A helix that carries both acidic and basic side chains, with small nonpolar residues between them, poses a chemical problem: a binder must cover the greasy patches without leaving the neighboring charges unpaired. Such a site lay on the Asp23/Gls24 family envelope stress response protein of Beutenbergia cavernae. Its helical part displayed E64, D71, R74 and R79 alongside V65, A68 and A72, while loops contributed P29 and R60.

The target sequence was: MPSPASRGRLVVTERALGKVVRHVLRDAPGVATSHAPRVACDIAGDRARIDVDVAIEWPRPAVEVCQAVVDALRSRLPREAGLQPDHIELTVVDVVAPAATATRRVE

The starting binder was a nanobody: QVQLQESGGGSVQAGGSLKLSCAASGRTIRLYTIGWFRQAPGQDREFVATISHRGGTNYADSVKGRFTISRDNAKNTGYLQMNSLKPEDTAVYYCAAGAGRNLLEEEDFNYWGQGTQVTVSS

In silico complex, binder last:
């Protein structure tokens, strides 16, 4: 029986998976890039459980952004990390609004 | 959860035009890239065109200049205008929707339509 090491098997740590998840989030439309997302990953074999806290950009509806994020993780993690994300939990923890209206108040 | 339905296929003479539609239901796809792929009998499915959520487009070399992809997010619908059709364009055309950037491979797309036949007679 050939060993996994002799076939060049890729092993991805939970820390490395977290970086891949963060990269996917930065490419996702409507995710606020001004906040570092909290990412927790748990790997079991070729499967992963992923919990993410995200901030979204005003005025994007949170449901639409979250749906696109889940789909992006499901398509990209098998390709980029070799893992199936069989559980994905997103929590919206902030909404980032444009700052321009707050700085224009008349004195 | 997203259903995609193609329409507008049919038969046309070489040099003719067709406009395909891809209506999405279930959820809005305005944050998704819309893509068109095609498959001729006995061939692998091939990339035709994509349009990103911001409107950036990519085309296969074989269709560039003849095909135009567009979208109407208010109608939750994508379109493929096909001009100067050739017999080589005969295929089943598939609409797809996927999240992310630079989606050119079929594995990048989460949702697929059933396909619509386009037949171009010489």

Residues were numbered sequentially along each chain, rather than by an antibody convention, and mutations were always in the binder. All structures and all changes in binding came from computation, not experiment. Each mutant was compared with the parent sequence, the best design up to that point.

The first mutant combined H to V at position 53 with Y to R at position 111, and the predicted effect was strongly negative. In the parent, H53 of CDR2 lay against the target's P29, and Y111 of CDR3 both covered and hydrogen-bonded to the target's D71. Arginine could in principle pair with that aspartate, but no reliable complex emerged, and either mutation might have been responsible.

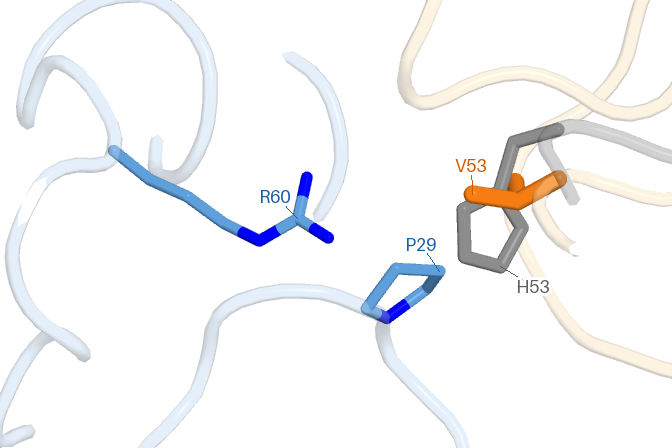
H to V at position 53 is shown near the target's P29 and R60, with the old side chain gray, the new one orange and target residues blue. These views use one predicted model apiece and draw its polar contacts as dashes; the text counts only contacts that most of the models share.

R to H at position 30, together with N to Y at position 110, was predicted to weaken binding greatly. R30 in CDR1 had formed a salt bridge with the target's E64, despite lying near the like-charged target residue R60. N110 in CDR3 had hydrogen-bonded to the backbone of the target's D71. A mostly neutral histidine and a bulky tyrosine probably reproduced these interactions poorly, although the mutant could not be placed with confidence.

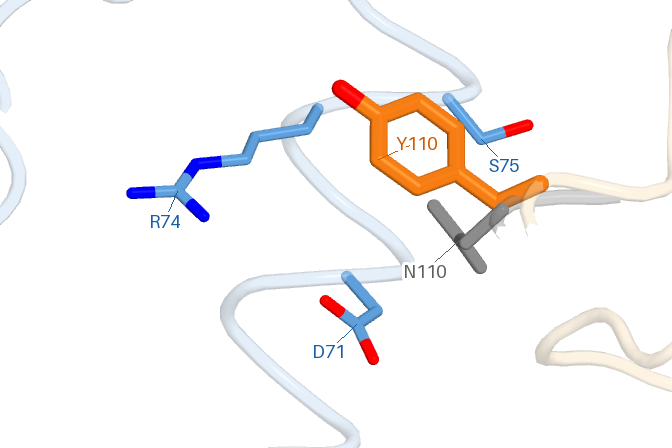
N to Y at position 110 is shown with the target's D71, R74 and S75.

With H to L at position 53 and N to Q at position 110, predicted binding was sharply reduced. Leucine offered the target's P29 a branched chain in place of a flat ring. Glutamine kept the amide but extended it by a methylene, which may have spoiled the bond to the target backbone. The pose was too uncertain to tell.

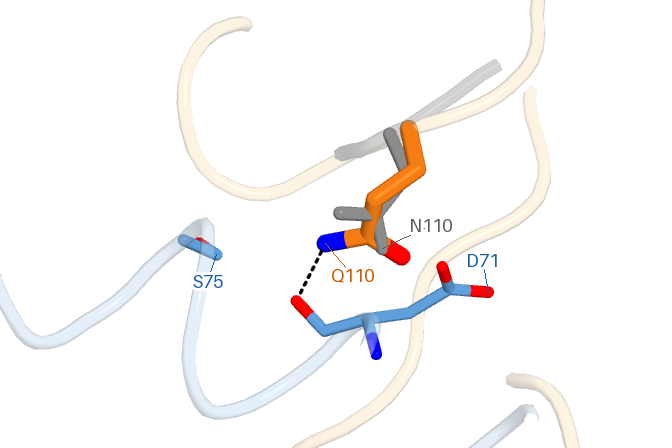
N to Q at position 110 is shown with the target's D71 and S75.

The modelled interaction got much weaker with L to F at position 31 and Y to F at position 111. L31 of CDR1 had nestled among the target's P29, R60, E64 and V65, where a rigid ring might not fit. F111 lacked the hydroxyl for bonding to the target's D71. No dependable pose was found.

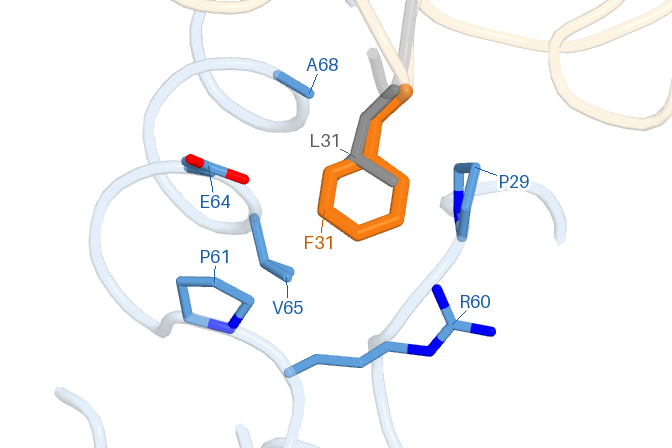
L to F at position 31 is shown among the target's P29, R60, E64 and V65.

The next mutant carried R to S at position 27 and N to L at position 110, and its predicted effect was negative. The binder's R27, in CDR1, had hydrogen-bonded to the target's Q67 and paired with its D71. Serine had neither the reach nor the charge, and a leucine side chain could not replace the hydrogen bond of N110. The binding geometry was left unresolved.

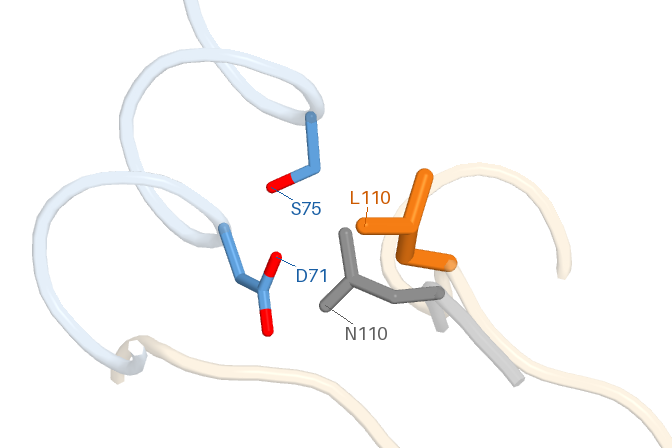
N to L at position 110 is shown with the target's D71 and S75.

Pairing Y to S at position 32 with D to Q at position 108 greatly reduced predicted binding. Y32 of CDR1 had spread over the target's A68 and hydrogen-bonded to its D71, while D108 of CDR3 had formed a salt bridge with its R79. The mutant gave up a ring and a charge at once, and yielded no trustworthy structure.

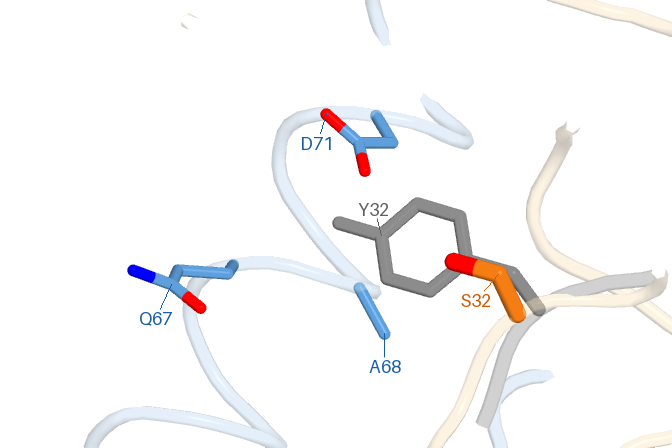
Y to S at position 32 is shown with the target's Q67, A68 and D71.

After T to S at position 28 and R to L at position 101, predicted binding was essentially unchanged. Without the threonine methyl, CDR1 position 28 only grazed the target's E64. L101 in CDR3 rested on the target's D27, as arginine had, and the binder's R54 came near the like-charged R60 of the target. Both positions seemed tolerant, though opposing effects could have cancelled. The parent was retained.

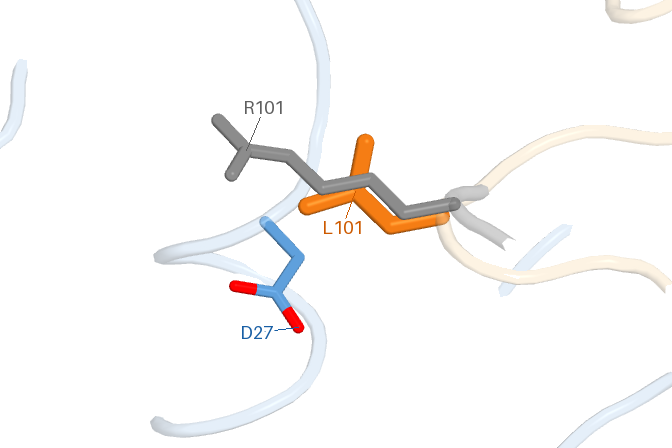
R to L at position 101 is shown with the target's D27.

L to Y at position 31, with D to N at position 108, had a large negative predicted effect. Another aromatic ring replaced the leucine beside the target's P29 and V65, and a neutral amide replaced the charge facing its R79. Crowding at position 31 was plausible, but there was no credible pose to show it.

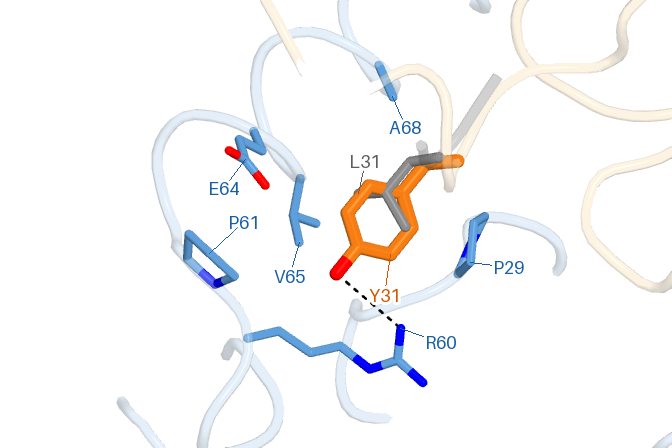
L to Y at position 31 is shown among the target's P29, R60, E64 and V65.

A mutant with R to Y at position 27 and L to H at position 31 was predicted to bind far more weakly. Tyrosine removed the salt bridge to the target's D71, and histidine brought a polar ring to a largely nonpolar contact. The complex was again uncertain, as with both earlier rings at position 31.

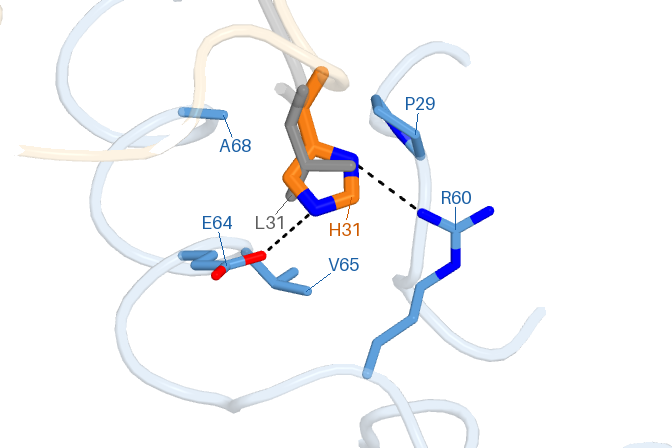
L to H at position 31 is shown among the target's P29, R60, E64 and V65.

For R to S at position 30 and A to L at position 99, the modelled interaction was much weaker. Serine could not form the salt bridge with the target's E64. A99 of CDR3 had sat against the target's A68, D71 and A72, perhaps too closely to admit leucine. No convincing pose distinguished these explanations.

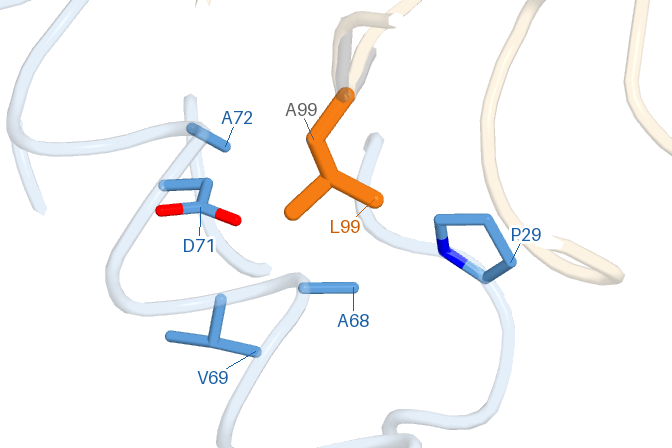
A to L at position 99 is shown near the target's A68, D71 and A72, with the mutant laid onto the parent's pose.

The combination of A to V at position 99 and E to D at position 107 was predicted to strengthen binding. V99 packed against the target's A68 and A72 and no longer against its D71, so a compact hydrophobic group plausibly suited these alanines. In CDR3, E107 had only brushed the target's S75, and D107 lightly touched its R79 too. Neither mutation could be credited alone, and both entered the parent sequence.

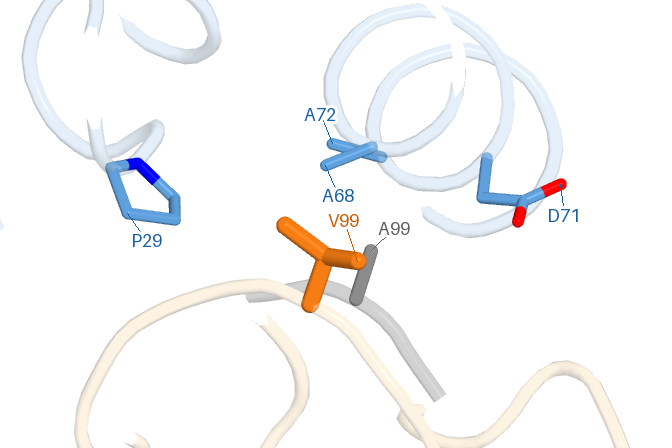
A to V at position 99 is shown with the target's P29, A68, D71 and A72.

On this new parent, R to Q at position 30 and N to Y at position 110 reduced predicted binding severely. The salt bridge to the target's E64 became a neutral hydrogen bond. Y110 lay against the target's D71 and R74 but lost the backbone hydrogen bond. The added packing apparently did not repay the polar losses.

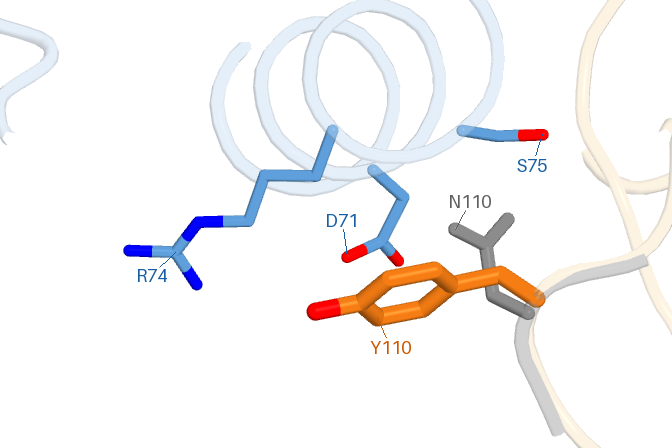
N to Y at position 110 is shown with the target's D71, R74 and S75.

S to D at position 52 and D to Q at position 108 together improved predicted binding. Position 52, in CDR2, made no persistent target contact before or after. Q108 packed against the target's R79, while the binder's D107 took over the salt bridge. The earlier mutants that neutralized position 108 had lacked D107 and had also altered Y32 or L31, which might explain the contrast. This mutant became the parent sequence.

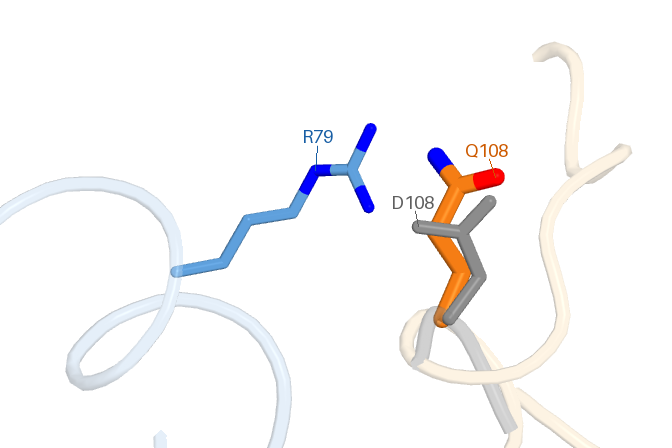
D to Q at position 108 is shown with the target's R79.

The predicted effect of L to I at position 31 with Y to W at position 32 was strongly negative. Isoleucine moved the branch point of the side chain facing the target's P29 and V65. Tryptophan enlarged the ring over its A68 and removed the hydroxyl that met its D71. Exact shape seemed to matter, though no reliable pose was obtained.

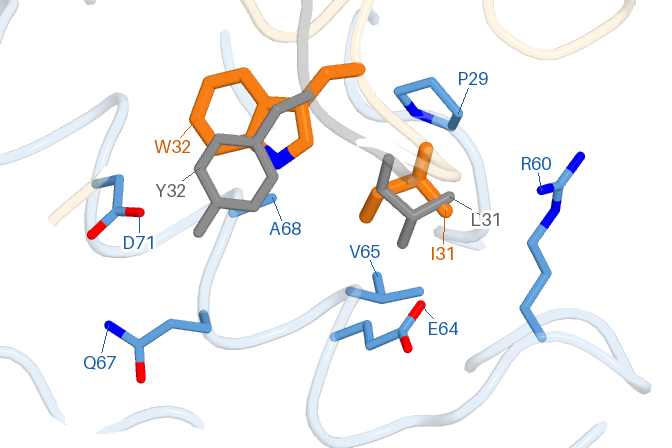
L to I at position 31 and Y to W at position 32 are shown with the target's P29, V65, A68 and D71.

With R to V at position 27 and G to D at position 56, the modelled interaction got stronger. V27 gave up the salt bridge to the target's D71 and scarcely reached its Q67. Position 56, in CDR2, had no steady target contact in either form, and a salt bridge between the binder's R101 and the target's D27 was lost. The contacts did not explain the gain, but they suggested that R27 was dispensable. Both mutations were carried forward.

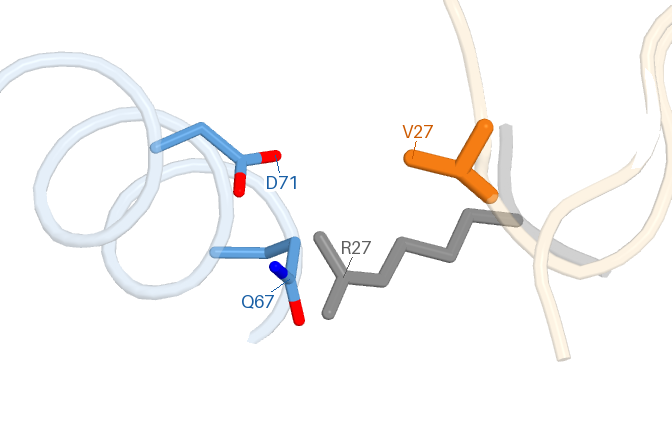
R to V at position 27 is shown with the target's Q67 and D71.

Introducing H to W at position 53 and N to K at position 110 was predicted to weaken binding drastically. Tryptophan brought more bulk toward the target's P29, and lysine replaced the backbone-binding amide with a positive charge near the target's R74. The placement was unreliable, so neither could be singled out.

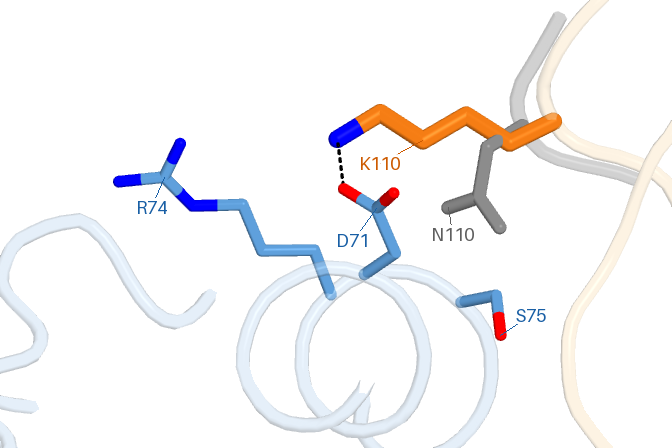
N to K at position 110 is shown with the target's D71, R74 and S75.

The best design overall carried V27, D52, D56, V99, D107 and Q108. It had a confidently modelled interface and far better predicted binding than the starting nanobody.

Its sequence was: QVQLQESGGGSVQAGGSLKLSCAASGVTIRLYTIGWFRQAPGQDREFVATIDHRGDTNYADSVKGRFTISRDNAKNTGYLQMNSLKPEDTAVYYCAAGVGRNLLEEDQFNYWGQGTQVTVSS

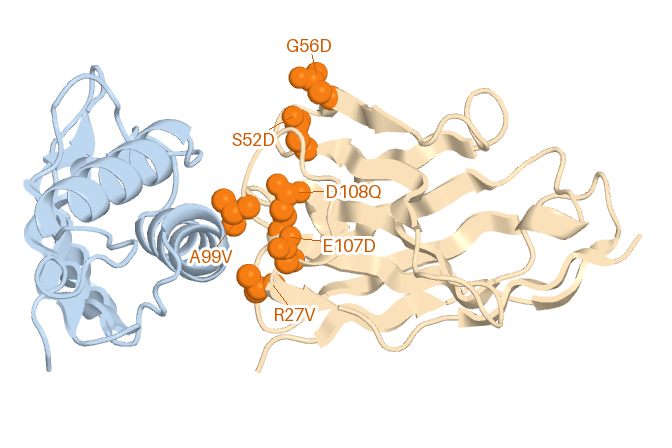
The final complex is shown with the target pale blue, the binder pale orange and side chains that differ from the start as orange spheres.

The predictions favored closely fitted nonpolar groups: the binder's L31 against the target's P29, V65 and A68, its V99 over A68 and A72, and its H53 ring on P29. Around the target's D71 they favored neutral hydrogen-bonding partners, with the binder's Y32 and Y111 at the acid and N110 at the backbone. They also favored complementary charges on either side, the binder's R30 for the target's E64 and its D107, supported by E105 and Q108, for the target's R79.

Because mutations came in pairs, these preferences remained inferences. The changes to avoid, by prediction, were rings or altered branching at binder position 31, a side chain as large as leucine at 99, loss of the charge at 30, and replacement of Y32, H53, N110 or Y111.